Interviewer: The target is an AlpA family phage regulatory protein from Methylobacterium.

Target sequence: MSRLAHLNPDLARRCVLGTKDAAAFIGLSVPTLRRMKDRNSIPAPIRLSERRLGWRIGDLSDWLDGRAEGLDWDAVLASRANSNNRNA

Starting binder: GAEEFKRQMEEVLRKIRERAERMIKEGVSEEELKGAFDMARVGAFALHLQALRGASEEEARRIKRIQQEFLREHSRLQAEFLRRLREAKAAQ

Backbone model:
Amino acid sequence: MSRLAHLNPDLARRCVLGTKDAAAFIGLSVPTLRRMKDRNSIPAPIRLSERRLGWRIGDLSDWLDGRAEGLDWDAVLASRANSNNRNA
Amino acid sequence: GAEEFKRQMEEVLRKIRERAERMIKEGVSEEELKGAFDMARVGAFALHLQALRGASEEEARRIKRIQQEFLREHSRLQAEFLRRLREAKAAQ
Repeated sequence: MSRLAHLNPDLARRCVLGTKDAAAFIGLSVPTLRRMKDRNSIPAPIRLSERRLGWRIGDLSDWLDGRAEGLDWDAVLASRANSNNRNA
Repeated sequence: GAEEFKRQMEEVLRKIRERAERMIKEGVSEEELKGAFDMARVGAFALHLQALRGASEEEARRIKRIQQEFLREHSRLQAEFLRRLREAKAAQ
């Protein structure tokens, strides 16, 4: 069982997936994920080590949600900023 | 295998639909509803990794197709329930 099944939602969103798992999580091939990364059409990766990249599950989830609504990644980021600012 | 994985994905979708129906009636925030759908997606991904263990190349292709279908249906359901939540709150 993946350790992801033991986390609450906030902690699960912070988990970082490597390239292979990130592609699998959003339903893309690795070559497609890399092309989209190079075009800045997906969340920017985090450098995990000299030769390894990662993506936060929360960012990948938000990206998937945005695509379902026809939003590009920049629009998703703007939406998240507005949501955080509406707390009263 | 792939058949078991497909049944698991159908069950995840059924469960999140039932939970989302209750959440709409309770008037939860959009953030709470999205969180529930996020956890369903995380759970499905864990099952996806488990299903790939020991899978042949042919089986893995079937599993990948099932995962892609799940992601499409999950997105459709989440969008549907978010619209319904917004409509319910606007009627207040």

Designer: All the structures and binding effects here are computed by a prediction model, not measured in a laboratory.

Interviewer: The first mutant is A46L, in the binder's second helix, where the alanine only grazes target S2. What happens?

Designer: Predicted affinity falls. The leucine reaches target L4, but a new hydrophobic contact need not be a favorable one, and bulk pointing that way may crowd the interface. The starting binder remains the working design.

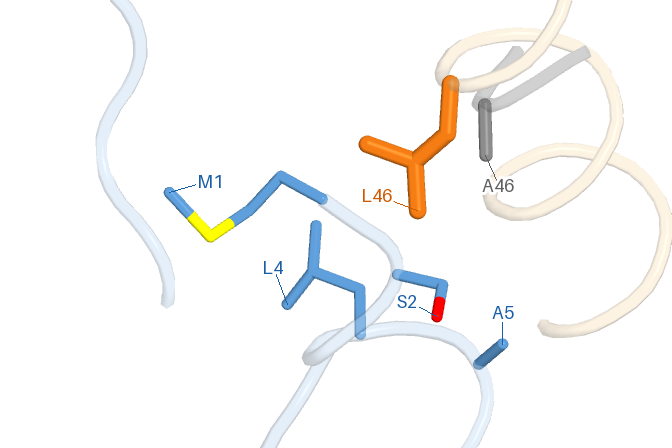
Binder substitution A46L near target M1, S2, L4 and A5, with the old side chain gray, the new one orange and target residues blue. Dashes in these pictures mark polar contacts in a single prediction; the text follows the consensus of the predictions, so the two can differ.

Interviewer: What about L49A/Q67P/L71E? L49, in helix two, lightly brushes target D21. In helix three, Q67 skims target A24 and F25, and L71 rests against target I26.

Designer: Predicted affinity falls sharply, and the model cannot place the binder reliably. Proline can disrupt a helix, and glutamate would put a charge against a hydrophobic residue. Either could be responsible, but the three substitutions cannot be separated.

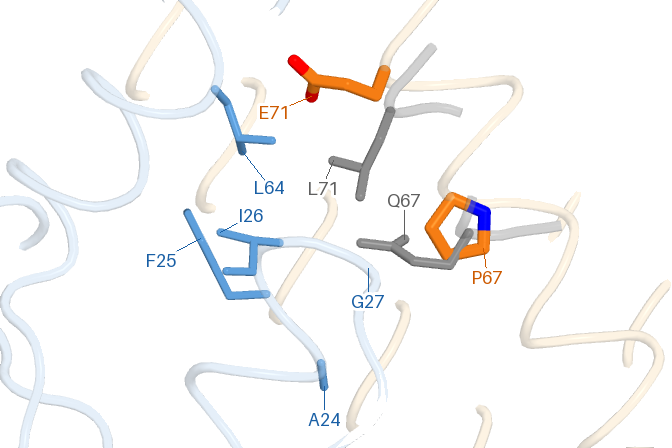
Binder substitutions L71E and Q67P near target A24, F25, I26, G27 and L64.

Interviewer: Next is V42A/L71A/L82F. Binder V42 lies against target L4, L71 against target I26, and L82 has no consistent partner.

Designer: This mutant underperforms badly in silico, again without a dependable binding arrangement. Two hydrophobic side chains shrink to alanine at once, which plausibly hollows out the interface, though the added phenylalanine could also interfere.

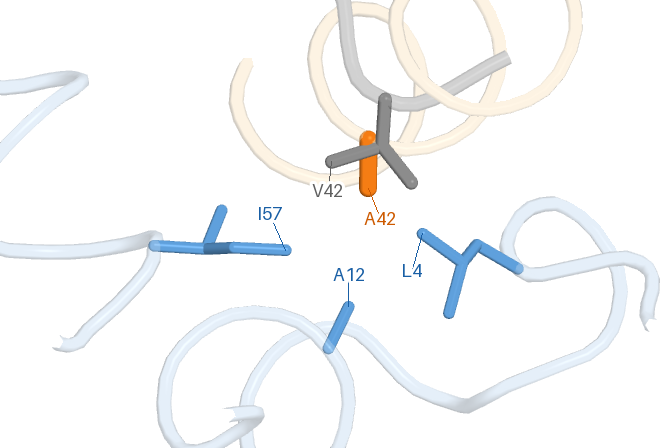
Binder substitution V42A near target L4, A12 and I57.

Interviewer: How does H48L fare? That histidine, in helix two, makes only glancing contact with target A24.

Designer: Predicted affinity rises substantially, and this becomes the working design. The leucine settles against target A24. Elsewhere, binder R41 adds a hydrogen bond to target S61, and binder Q67 forms one with the backbone of target A24. Replacing the rigid imidazole ring may let both helices sit more closely on the target.

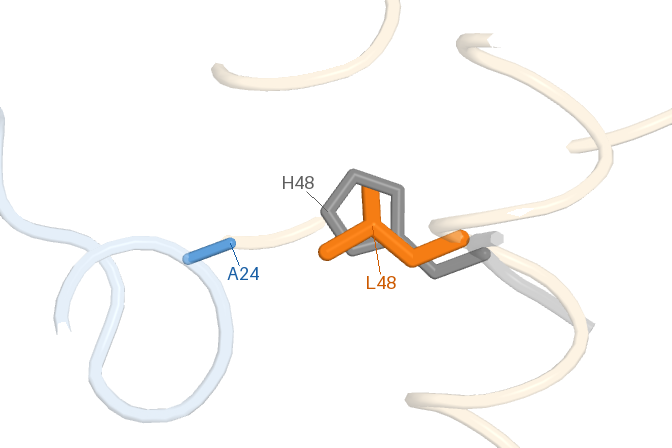
Binder substitution H48L beside target A24.

Interviewer: Then take G35Y/R41S/Q67V. Binder G35 is just within reach of target P9, and Q67 has that new backbone bond. R41 lies against target F25, S61 and L64, hydrogen bonds to S61 and forms a salt bridge with D65.

Designer: There is a large decrease in predicted affinity, and no trustworthy complex emerges. Serine has neither arginine's reach nor its charge, so that loss is an obvious suspect. But valine also lacks a hydrogen-bonding side chain, and tyrosine needs much more room than glycine.

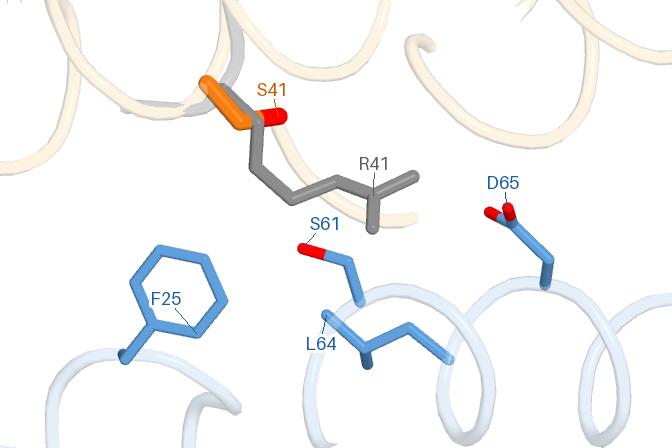
Binder substitution R41S, overlaid on the earlier design's pose, near target F25, S61, L64 and D65.

Interviewer: What does Q67Y do alone, replacing the glutamine bonded to the backbone of target A24?

Designer: It outperforms the working design in silico and takes its place. The tyrosine hydrogen bonds to the backbone of target F25 and also lies against that residue. Combining a polar tip with a broad aromatic surface probably outweighs the accompanying loss of binder R41's bond to the target S61 backbone.

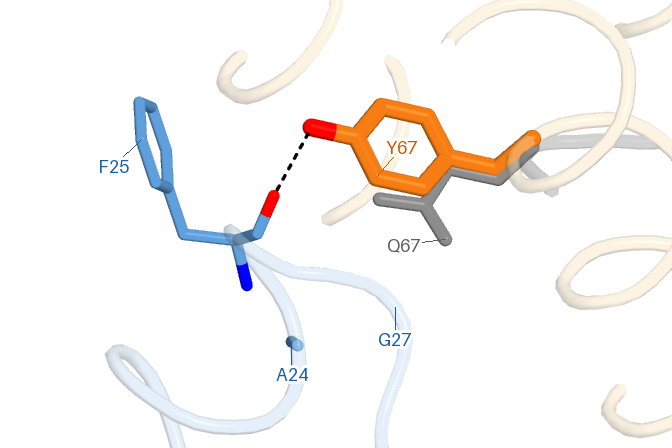
Binder substitution Q67Y near target A24, F25 and G27.

Interviewer: Consider D38T/A46Y/S75D. Binder D38, in helix two, forms a salt bridge with target R13 but sits near the like charge of target D65. A46 now contacts target S2, and S75, in helix three, grazes target A68.

Designer: Predicted affinity decreases. The threonine meets target S61, the tyrosine meets target L4, and the aspartate finds no lasting partner. The binder changes position: its K34 reaches target D65, while its R41 trades the D65 salt bridge for backbone bonds to target F25 and I26. Losing the salt bridges at both 38 and 41 may be the cost, and bulk toward L4 echoes A46L, but no cause is isolated.

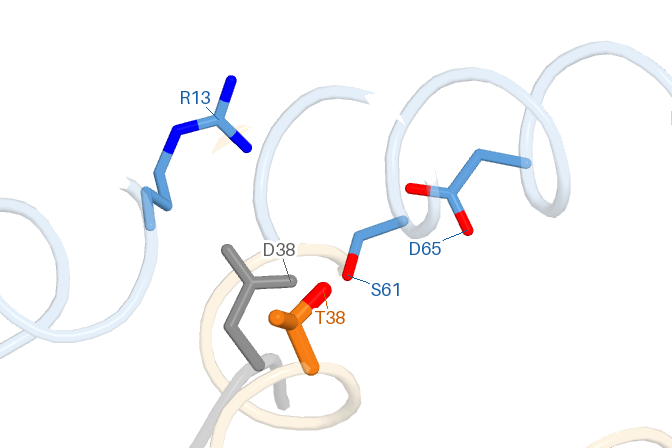
Binder substitution D38T near target R13, S61 and D65.

Interviewer: And R41N by itself? The arginine spans target F25, S61 and L64 and pairs with D65.

Designer: Predicted affinity falls steeply. Asparagine keeps only the F25 contact, and binder L48 comes away from target A24. Binder K34 picks up a salt bridge with target D62, though it also nears the positive target R13. This single substitution suggests that position 41 needs a long, positive side chain to cover the hydrophobic surface and still reach D65.

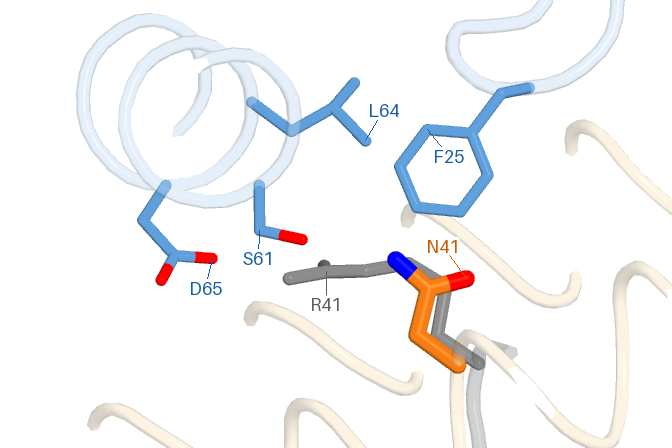
Binder substitution R41N near target F25, S61, L64 and D65.

Interviewer: L48Q puts a polar group where the binder's leucine rests on target A24. What follows?

Designer: Predicted affinity is essentially unchanged, so leucine stays. Glutamine hydrogen bonds to the backbone of target A24, and binder Y67 gains contact with target G27. Since both residues serve, the earlier gain probably owes more to replacing an awkward histidine than to hydrophobicity itself.

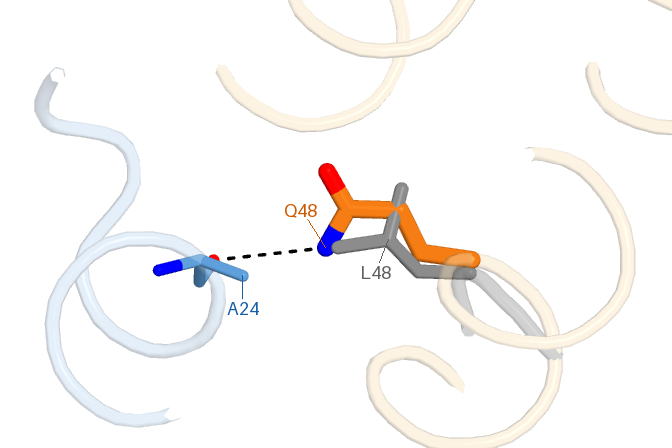
Binder substitution L48Q beside target A24.

Interviewer: Now V42I/F45M/L49R, all in helix two. V42 contacts target L4, F45 covers target M1, L17, D21, A24 and F25, and L49 brushes target M1 and D21.

Designer: In silico, it underperforms by a wide margin. The isoleucine contacts target I57 instead, the methionine keeps the phenylalanine's partners except M1, and the arginine forms a salt bridge with target D21. The binder also moves, and its R41 loses the salt bridge to target D65. Flexible methionine may fill the patch less well than a flat ring, or either neighbor may force the movement. The new charge pair does not rescue the combination.

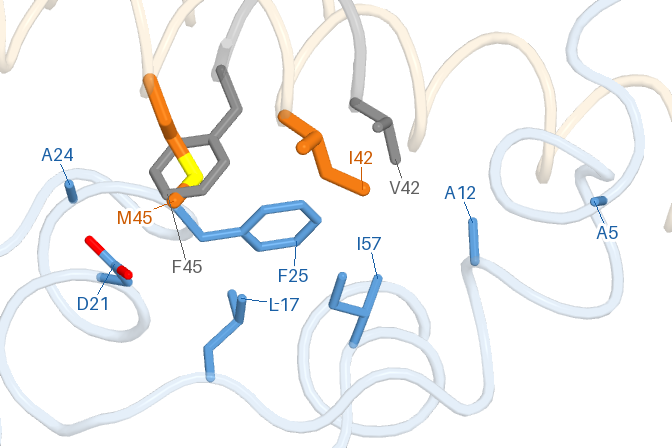
Binder substitutions F45M and V42I near target A5, A12, L17, D21, A24, F25 and I57.

Interviewer: What about F45M/Y67M/S75L? Binder F45 covers that same patch, Y67 holds target F25 through contact and a backbone bond, and S75 skims target A68.

Designer: Predicted affinity decreases greatly, and the binder's placement is too uncertain to assign contacts. Both aromatic rings beside target F25 are gone, along with tyrosine's hydroxyl. That is a plausible explanation, although F45M never appears alone and the new leucine may contribute.

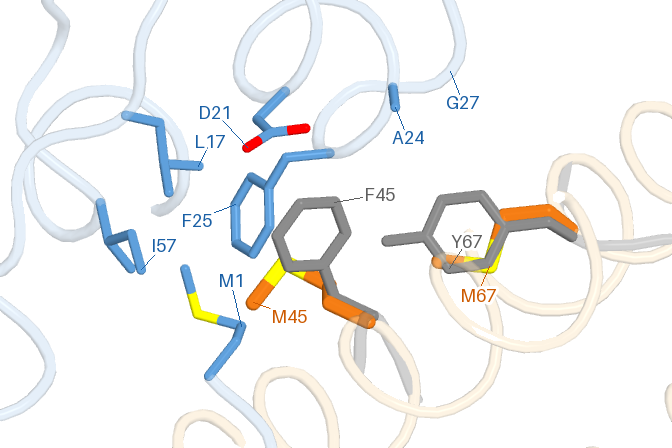
Binder substitutions F45M and Y67M, overlaid on the earlier design's pose, near target M1, L17, D21, A24, F25, G27 and I57.

Interviewer: How about A46S, where the binder's alanine sits against target S2?

Designer: Predicted affinity holds about level, and the substitution is not kept. Serine makes only faint contact with target S2. It is close to alanine in size, so it probably disturbs little.

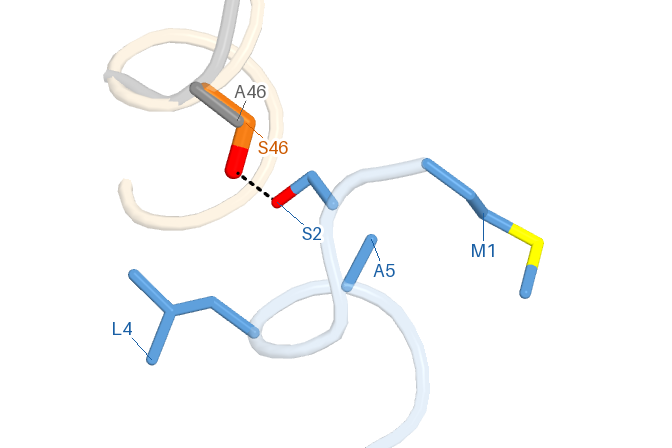
Binder substitution A46S near target M1, S2, L4 and A5.

Interviewer: Then D38L/A46I/A79K. Binder D38 pairs with target R13 while lying near target D65, A46 touches target S2, and A79, in helix three, has no regular partner.

Designer: Predicted affinity increases, and all three enter the working design. The leucine lies against target P9 and R13, and the isoleucine against target M1 rather than L4. The lysine hydrogen bonds to the backbone of target A68 and contacts E69. Binder R41 also regains its bond to the target S61 backbone. Leucine gives up a salt bridge but adds nonpolar contact and removes a likely repulsion, while lysine brings positive charge to an acidic region. Any of the three could contribute.

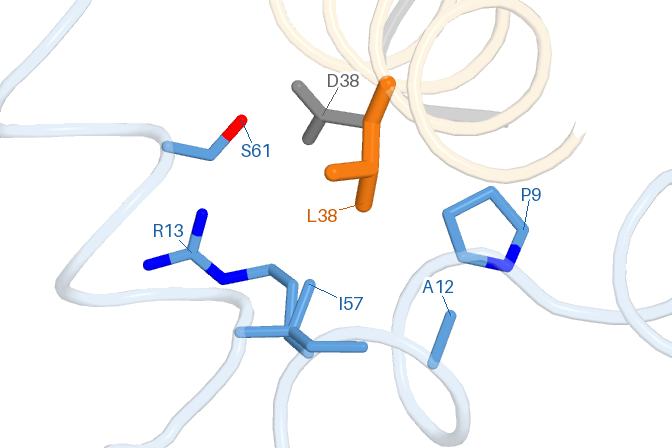
Binder substitution D38L near target P9, A12, R13, I57 and S61.

Interviewer: What if I46K replaces that isoleucine, which leans on target M1?

Designer: There is little change in predicted affinity, so isoleucine remains. The lysine only brushes target M1 and S2. The M1 contact therefore seems dispensable, which points to positions 38 or 79 for the preceding gain.

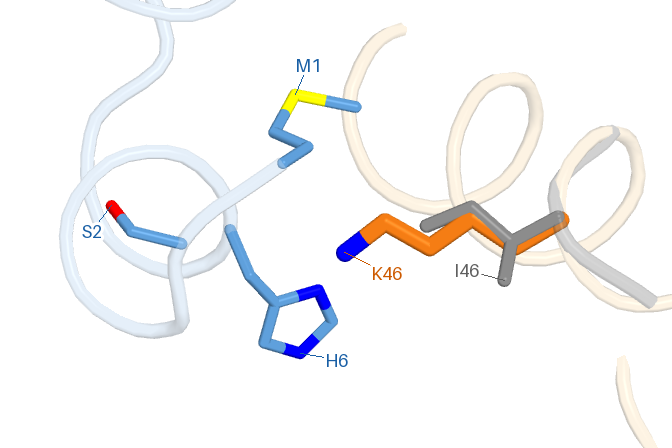
Binder substitution I46K near target M1, S2 and H6.

Interviewer: And L38S, removing the leucine that lies against target P9 and R13?

Designer: The mutant underperforms in silico, and leucine is retained. Serine loses both contacts and just reaches target S61. Since serine is also uncharged, avoiding repulsion from target D65 seems insufficient. Leucine's nonpolar contact, probably with the proline ring and the arginine's carbon chain, appears to matter in itself.

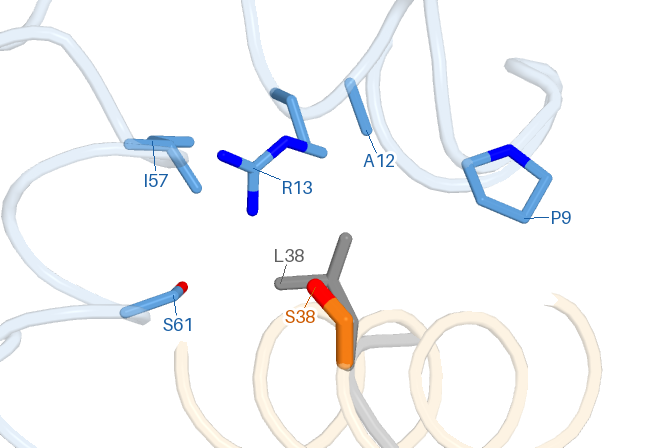
Binder substitution L38S near target P9, A12, R13, I57 and S61.

Interviewer: What does E31I do? That glutamate, early in the binder's second helix, has no stable contact with the target.

Designer: Predicted affinity scarcely moves, and glutamate stays. The isoleucine grazes target N87, near the end of that chain, probably too peripheral a contact to matter.

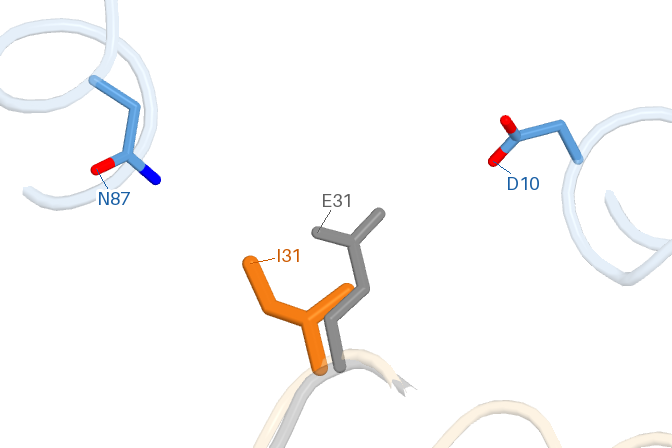
Binder substitution E31I near target D10 and N87.

Interviewer: Which design comes out best overall?

Designer: The one carrying D38L/A46I/H48L/Q67Y/A79K. Its predicted affinity is far higher than the starting binder's, and its interface is modelled with confidence.

Final sequence: GAEEFKRQMEEVLRKIRERAERMIKEGVSEEELKGAFLMARVGAFILLLQALRGASEEEARRIKRIYQEFLREHSRLQKEFLRRLREAKAAQ

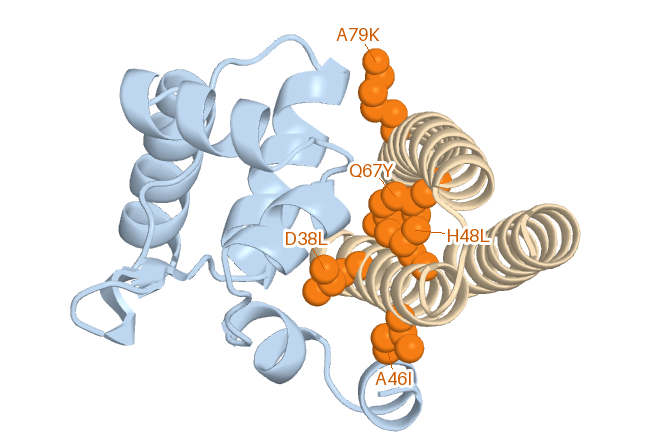
The whole final complex, with the target pale blue, the binder pale orange and side chains that differ from the start as orange spheres.

Interviewer: So what does this target want from a binder?

Designer: The predictions favor two helices gathered around target F25. On the second helix, they favor arginine at 41, reaching across target F25 and L64 to S61 and D65. They also favor leucine at 38 against target P9 and R13, and leucine or glutamine rather than histidine at 48, beside target A24. On the third, they favor tyrosine at 67, offering target F25 both a ring and a hydrogen bond.

Other positions have less direct support. Binder F45 over target L17, D21, A24 and F25, V42, and L71 against target I26 look worth keeping hydrophobic and the same shape, and K79 suits the surface near target E69, but these change only in combinations. Binder M39 contacts target A5, P9 and A12, while Q68 and Q78 hydrogen bond to the target G27 backbone and D65 respectively. None of those three is varied.

Binder positions 31 and 46 are more forgiving, although bulk at 46 directed toward target L4 is disfavored. Above all, the predictions argue against shortening R41, and they also discourage a small polar residue at 38 and stripping away several hydrophobic or aromatic contacts together.